# Substitutions in a minibinder against a CBBY-like protein

The target was a CBBY-like protein from green plants (Viridiplantae).

Target sequence: MRRLPCRVACAASSASTLPAALLFDCDGVLVDTEKDGHRISFNETFQERELGVTWDVDLYGELLEIGGGKERMTAYFNKTGWPANAPSSDEERKQFVASLHKRKTELFMALIEKKLLPLRPGVAKLIDQALSQGVNVAVCSTSNEKAVSAIVSFLLGPERAEKMKIFAGDVVPRKKPDPAIYLLAASTLNVEPSRCVVVEDSAIGLAAAKAAGMNYTADEDFLNADAVFDCIGDPPEERFDLAFCGSLLEKQYVS

Starting binder: RIIIKPLPEPTPENMFEFLARVAEYLLKRLEDTDDEEEREKIMERLMEVLEQMQRAMERMEELNR

Backbone model:
């Protein structure tokens, strides 16, 4: 955790101490998408189809090592046995899993639209601080554009959504850990990447943020100002605010 | 867990190369997309990227002076 020595000492140029933009990942940052969204929707799908399968938090955490929803179900069924009402041929099983995944996606979208997926603590506060100060706010995610847009518009609300930029889905040729999505966001916002602060939850996303200024030579810019918290938080349990994000861009006052 | 990290600054050359790859990608998507609404969105993004490429090129010229 990083600390500032004194707020009064920074009054000389408050504009130079704020980020030009906050770049938020969606999953694990705005919402706990996997635990509170996808897991619930998979279980609703399994229940509708009477498969006798329930994925609790611990099991789902293990399954998350598999990177796709269809692959996740296939691996699980191969390991634990296919449901009695599932087909037996490989090709028909592939279609069966595709059908489950389609239904899970519908139920997941319904969960968002009904506002049953809670925002993580402090995210709305930090976004409101940024918007009120003229700091650009973007959401940068490799997830499906429709899902990310729904999270922003339904859970953060249309007023915030109108003032934010969304970079999601197939907008860049390469996904994280490639820095493409963060670089596109900074460029589209017409701000210097070095004035942007990324808010992430994952090693893959951190790698993308670190790579945003690199080429293959011995480039020196190994970001020296990381900070890690359990959440953003709301008062009185706030972990950090907009001013703290800005302070990470400065080295002038050894804090 | 939440991680806060400032972005590094890419060189103007790396930014230009990146934007060129994005433009190429969007052109390929345009070839593969039949839906008129989606095509319009891709075209708009492509025009934005081309403008961004122009800015990156101007920055490269400044630094080579």
């Amino acid at each position: 955790m990083r600390r500032l020595p004194c707020r009064v000492a920074c009054a000389a140029s408050s504009a130079s101490t704020l980020p030009a933009a906050l770049l938020f990942d969606c999953d694990g940052v705005l919402v706990d998408t996997e635990k509170d969204g996808h897991r619930i929707s998979f279980n609703e799908t399994f229940q509708e189809r009477e498969l006798g399968v329930t994925w609790d938090v611990d099991l789902y955490g293990e399954l998350l090592e598999i990177g796709g929803g269809k692959e996740r179900m296939t691996a699980y069924f191969n390991k634990t046995g296919w449901p009695a009402n599932a087909p037996s041929s490989d090709e028909e099983r592939k279609q069966f899993v595709a059908s489950l995944h389609k239904r899970k996606t519908e139920l997941f979208m319904a969960l968002i639209e009904k506002k049953l997926l809670p925002l993580r603590p402090g995210v709305a506060k930090l976004i409101d601080q940024a918007l009120s100060q003229g700091v650009n706010v973007a959401v940068c995610s490799t997830s499906n554009e429709k899902a990310v847009s729904a999270i922003v518009s339904f859970l953060l609300g249309p007023e915030r959504a109108e003032k934010m930029k969304i970079f999601a889905g197939d907008v860049v040729p390469r996904k994280k850990p490639d820095p493409a999505i963060y670089l596109l966001a900074a460029s589209t916002l017409n701000v210097e990447p070095s004035r942007c602060v990324v808010v992430e939850d994952s090693a893959i996303g951190l790698a993308a943020a670190k790579a945003a200024g690199m080429n293959y030579t011995a480039d020196e810019d190994f970001l020296n100002a990381d900070a890690v918290f359990d959440c953003i938080g709301d008062p009185p349990e706030e972990r950090f605010d907009l001013a703290f994000c800005g302070s990470l861009l400065e080295k002038q006052y050894v804090s | 867990r939440i991680i806060i990290k400032p972005l590094p600054e890419p060189t103007p050359e790396n930014m230009f190369e990146f934007l060129a790859r994005v433009a190429e990608y969007l052109l390929k998507r345009l070839e593969d997309t039949d839906d008129e609404e989606e095509r319009e969105k891709i075209m708009e993004r492509l025009m934005e990227v081309l403008e961004q490429m122009q800015r990156a090129m101007e920055r490269m010229e400044e630094l080579n002076r």

Every structure and binding outcome here was computed rather than measured.

## Mutant 1: I4F/R29E

On the binder's strand, I4 lay against target F229, F240, F244 and L248; on its first helix, R29 hydrogen-bonded to the target's D170 backbone. With I4F/R29E, the binder was predicted to bind far worse, so the start remained the working design. No reliable pose emerged. Extra bulk at position 4 or an acid near target D170 could have been responsible.

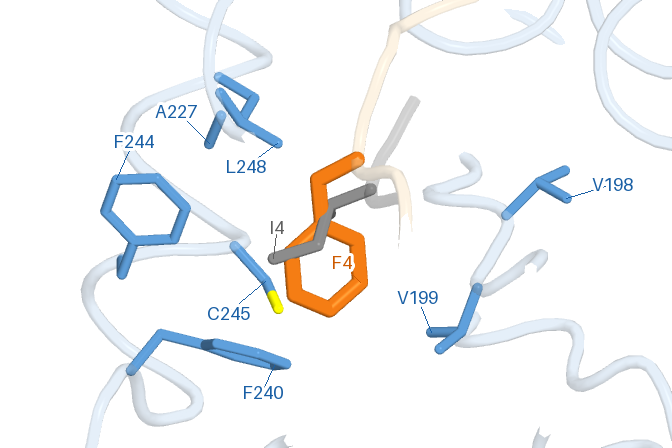
I4F near target F240, F244 and L248, with the old side chain gray, the new one orange and target residues blue. These views use one predicted model apiece and draw its polar contacts as dashes; some don't hold up in repeat predictions, and the text doesn't count them.

## Mutant 2: I4T/Q52V

Binder I4 also paired its backbone with target A227, while Q52, on the second helix, hydrogen-bonded to target S187 and T188. With I4T/Q52V applied, predicted binding was reduced. The binder shifted: T4 had no consistent partner, and V52 touched target S187 without those hydrogen bonds. Threonine was probably too small and polar for the hydrophobic patch, though either substitution could have contributed.

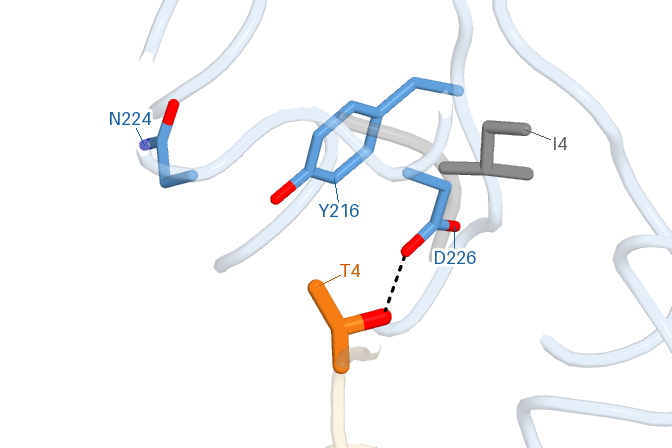
I4T near target Y216, N224 and D226, with the old binder overlaid on the new pose.

## Mutant 3: I3Y/Y25H

The strand's I3 touched target L206 and V228, and the first helix's Y25 met target D170, V172 and P173. After I3Y/Y25H, the binder was expected to hold on more loosely than the working design. Y3 spread across target residues 200–202 and H25 hydrogen-bonded to target D170 and V172, but binder P6, E9 and P10 each lost some packing. Those losses may have outweighed the gains.

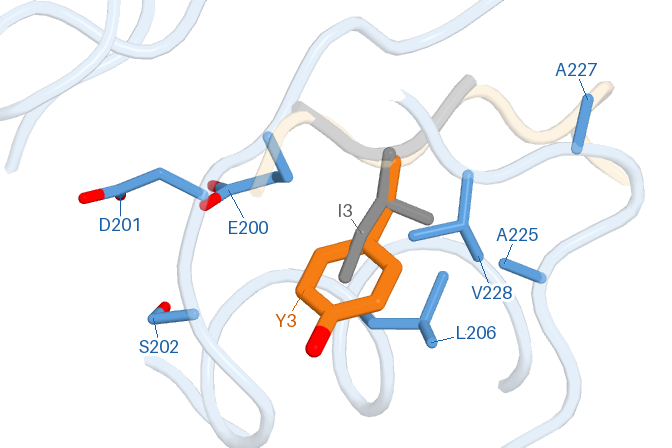
I3Y beside target E200, D201, S202 and L206.

## Mutant 4: R1K/P6F

The binder's terminal R1 touched target V228, and its strand residue P6 rested on target A225, L248 and L249. All told, R1K/P6F was predicted to bind more weakly. K1 only grazed the target, whereas F6 kept both leucines and reached target V197, D226 and Q252. These contacts did not clearly explain the decline.

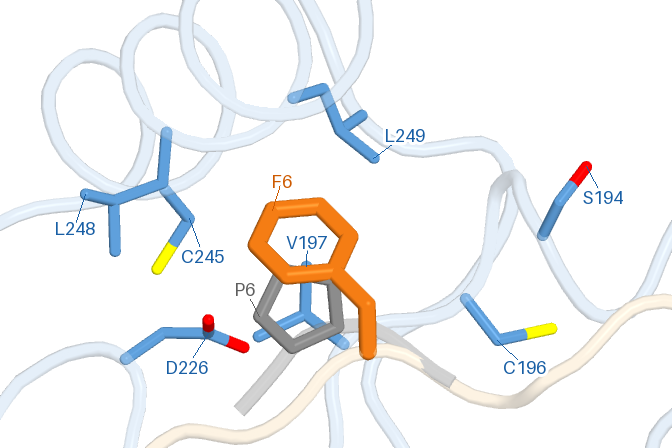
P6F among target V197, D226, L248 and L249.

## Mutant 5: I4Y/R45M

Binder I4 occupied the hydrophobic patch, and the second helix's R45 formed a salt bridge with target E145. As for I4Y/R45M, the modelled binder ended up binding far worse. It could not be placed confidently. Burying a tyrosine hydroxyl and removing a charge pair were both plausible costs.

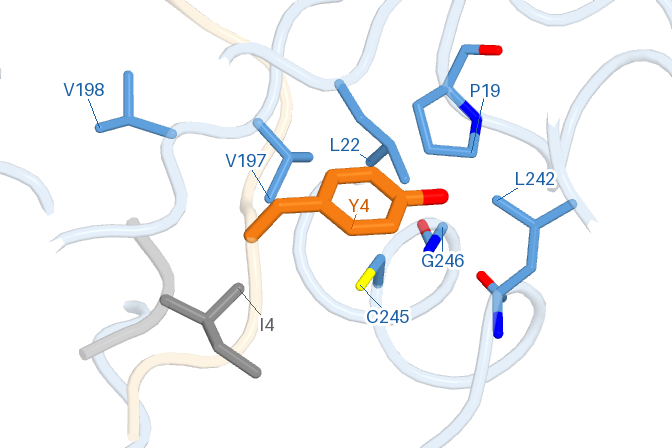
I4Y overlaid on the earlier pose, near target V197, V198 and C245.

## Mutant 6: R1N/E48L

Binder R1 contacted target V228, while the second helix's E48 only brushed target T188. With R1N/E48L applied, computed binding was reduced. N1 still touched V228, L48 found no lasting partner, and binder P6 lost target A225 as binder M15 gained target P193. Such modest changes left the cause unclear.

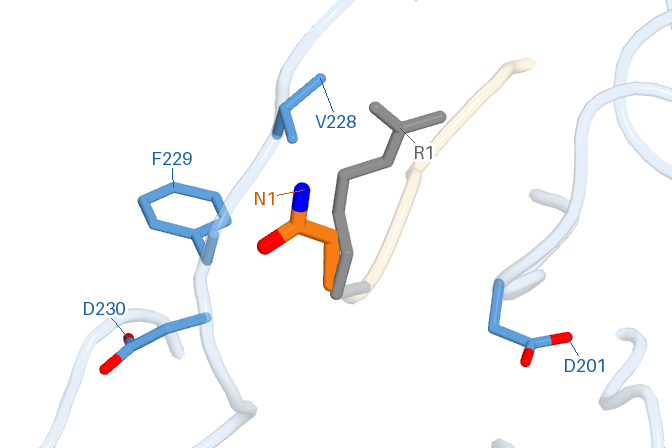
R1N near target D201, V228, F229 and D230.

## Mutant 7: P6S/L7N

Binder P6 leaned on target L248 and L249; in the following loop, L7 nestled among target Y182, P193, C196, V198 and A209. After P6S/L7N, the predicted hold was far looser than the working design's. There was no dependable pose. Making two adjacent nonpolar residues polar probably removed an anchor.

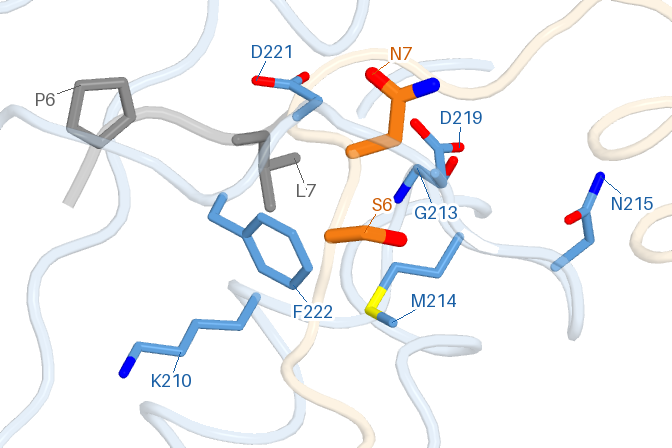
P6S/L7N overlaid on the earlier pose, near target K210, G213, M214 and N215.

## Mutant 8: N14H/Y25M

On the first helix, N14 touched target N215, and Y25 hydrogen-bonded to the target's D170 backbone. Overall, N14H/Y25M bound more weakly in the prediction. H14 gained a hydrogen bond to N215's backbone, while M25 lay along target V171, V172 and P173. Losing tyrosine's ring and its bond to D170 may have mattered.

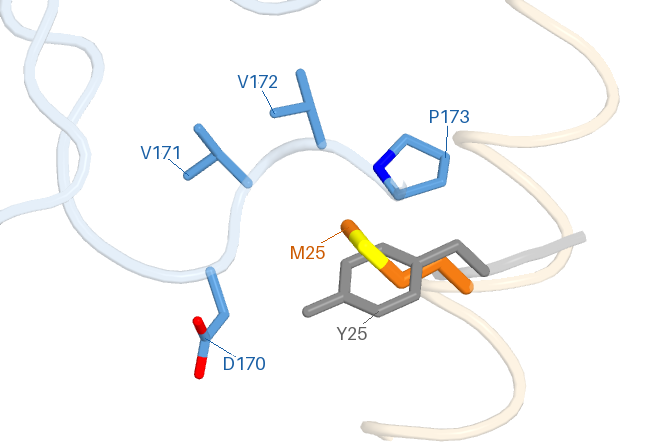
Y25M beside target D170, V171, V172 and P173.

## Mutant 9: I2F/R55E

The strand's I2 fitted against target V29, R120, C231 and F240; the second helix's R55 skimmed target S187 and N190. With I2F/R55E, the binder ended up with worse predicted binding. Its placement was uncertain. Phenylalanine may have crowded the isoleucine's site, but the charge reversal could also have hurt.

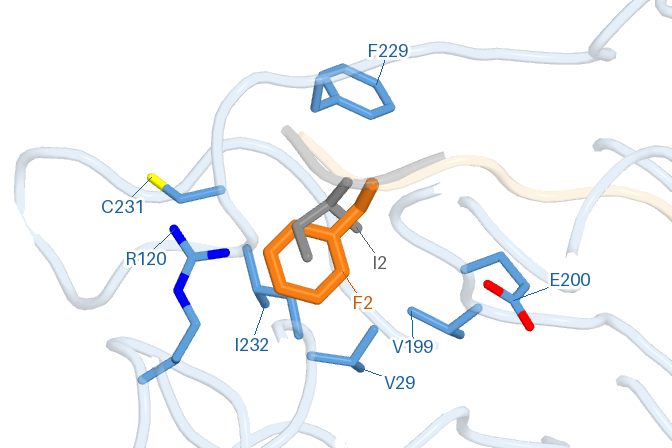
I2F near target V29, R120, F229 and C231.

## Mutant 10: I3Y/K5A

On the strand, I3 touched target L206 and V228, while K5 lay against target L206, A209, K210 and L223 and formed a salt bridge with target D226. With I3Y/K5A applied, predicted binding was enhanced, and this became the working design. Y3 added packing against target E200, D201 and S202; A5 kept only its backbone bond to target V198. Since I3Y had lost alongside Y25H, context evidently mattered. Perhaps removing lysine eased crowding near L206 or repulsion from K210.

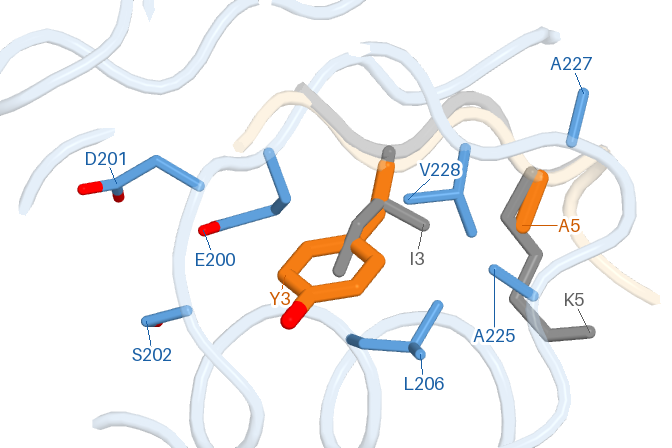
I3Y/K5A with target E200, D201, S202, L206 and V228.

## Mutant 11: I4F/L7I

Binder I4 still sat in the patch around target F240, and binder L7 in the site containing target Y182 and A209. After I4F/L7I, the binder was modelled to hold on more loosely than the working design. F4 reached target V197, V199 and C245 but left F229 and F244; I7 lost Y182 and A209. Both remained hydrophobic, suggesting that shape mattered too.

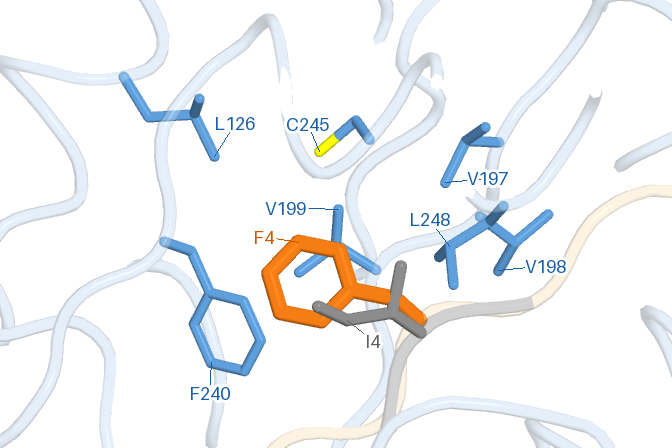
I4F among target V197, V199, F240, C245 and L248.

## Mutant 12: Y3K/R21M/Q52H

Binder Y3 spanned target residues 200–202, L206 and V228. On the helices, R21 scarcely reached target P173, and Q52 hydrogen-bonded to target S187 and T188. All told, Y3K/R21M/Q52H was predicted to bind far more weakly. K3 stopped packing against E200 and V228, and H52 lost the T188 hydrogen bond, although M21 settled against target P173 and R174. Losing the broad aromatic face was one possible cause.

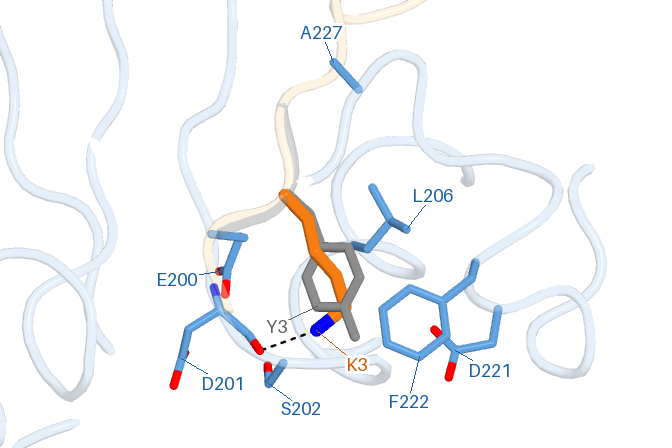
Y3K beside target E200, D201, S202 and L206.

## Mutant 13: L7D/E9S

In the binder's loop, L7 filled its largely nonpolar site, and E9 hydrogen-bonded to target S194 near the like-charged target E192. As for L7D/E9S, predicted binding ended up far worse. The binder moved, neither new residue held a stable contact, and binder I2 lost its backbone bond to target F229. The cost of burying aspartate probably overwhelmed any relief from repulsion.

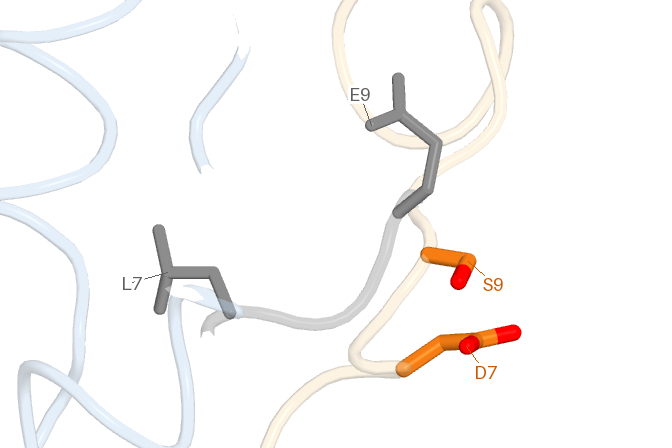
L7D/E9S, with the old binder overlaid on the new pose.

## Mutant 14: I4L/M15Q

Binder I4 contacted target A227, F229, F240, F244 and L248; the first helix's M15 lightly touched target L183, S187 and P193. With I4L/M15Q applied, binding was expected to be reduced. Yet L4 kept those partners and added target V197, V199 and a backbone bond to target D226, while Q15 hydrogen-bonded to S187. The contacts did not account for the result.

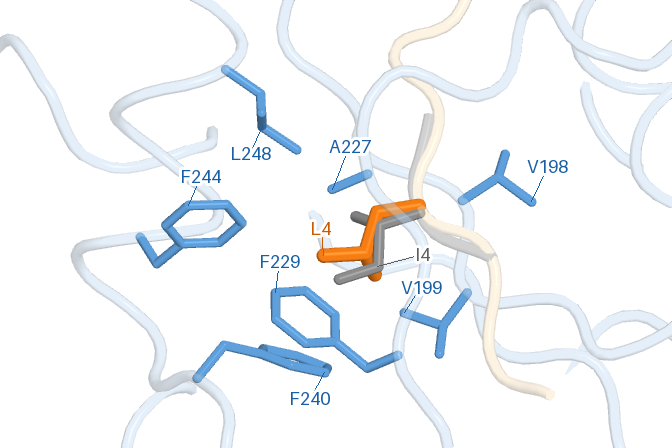
I4L among target V199, F229, F240 and F244.

## Mutant 15: I4L/Y25H

Binder I4 occupied the same patch, and binder Y25 lay along target residues 170–173. After I4L/Y25H, the binder was predicted to hold on more tightly than the working design, which it replaced. L4 repeated its wider contacts, H25 hydrogen-bonded to target D170 and the V172 backbone, and binder R29 gained a salt bridge with D170. Fuller packing and polar bonding may have worked together, but each substitution had also appeared in a losing mutant, so neither earned sole credit.

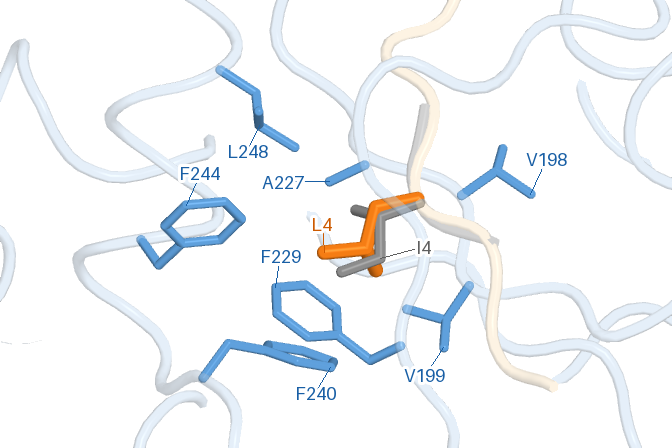
I4L with target V199, A227, F229 and L248.

## Mutant 16: P10V/F18N/R21D

The loop's P10 touched target L183 and P193. On the first helix, F18 covered target A180, L183 and L184, and R21 grazed target P173 and R174. All told, P10V/F18N/R21D was predicted to bind more strongly and was kept. V10 added target A212, N18 hydrogen-bonded to A180's backbone, and D21 formed a salt bridge with R174. Binder M15, L19 and V22 also gained packing. Complementary charge and a better-seated helix likely helped, though no substitution was tested alone.

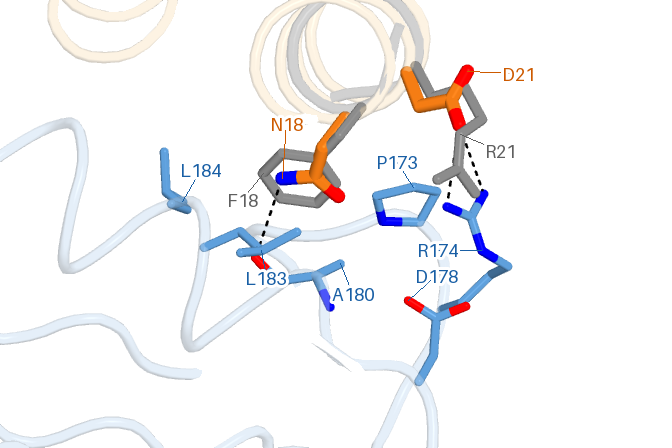
F18N/R21D near target R174, A180, L183 and L184.

## The best design

Mutant 16 was best overall, carrying I3Y/I4L/K5A/P10V/F18N/R21D/Y25H, with a confidently modelled interface and far better predicted binding than the start.

Final binder: RIYLAPLPEVTPENMFENLADVAEHLLKRLEDTDDEEEREKIMERLMEVLEQMQRAMERMEELNR

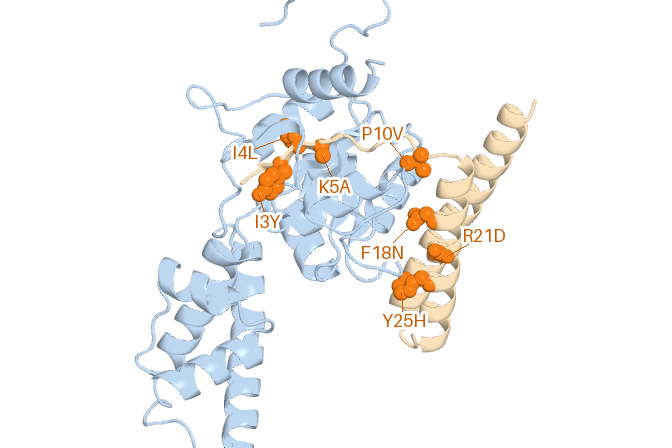
The final complex, with the target pale blue, the binder pale orange and side chains that differ from the start as orange spheres.

## What this target wants

The predictions favored a binder strand and adjoining loop whose backbone paired with target C196, V198, E200, D226, A227 and F229. Along this stretch, they preferred aliphatic anchors at binder I2, L4 and L7, with proline at 6 and an aromatic Y3 accompanied by a small A5.

Beyond it, the favored combination set binder V10 against target L183 and P193 and gave the helices complementary polar groups: N18 for the target's A180 backbone, acidic D21 for target R174, H25 and basic R29 for target D170, and Q52 for target S187 and T188.

The predictions disfavored mutants with aromatic rings at binder positions 2, 4 or 6, polar residues at 4 or 7, isoleucine at 7, or lysine at 3. Because substitutions always came in groups, these preferences describe combinations, and extra contacts alone did not guarantee better predicted binding.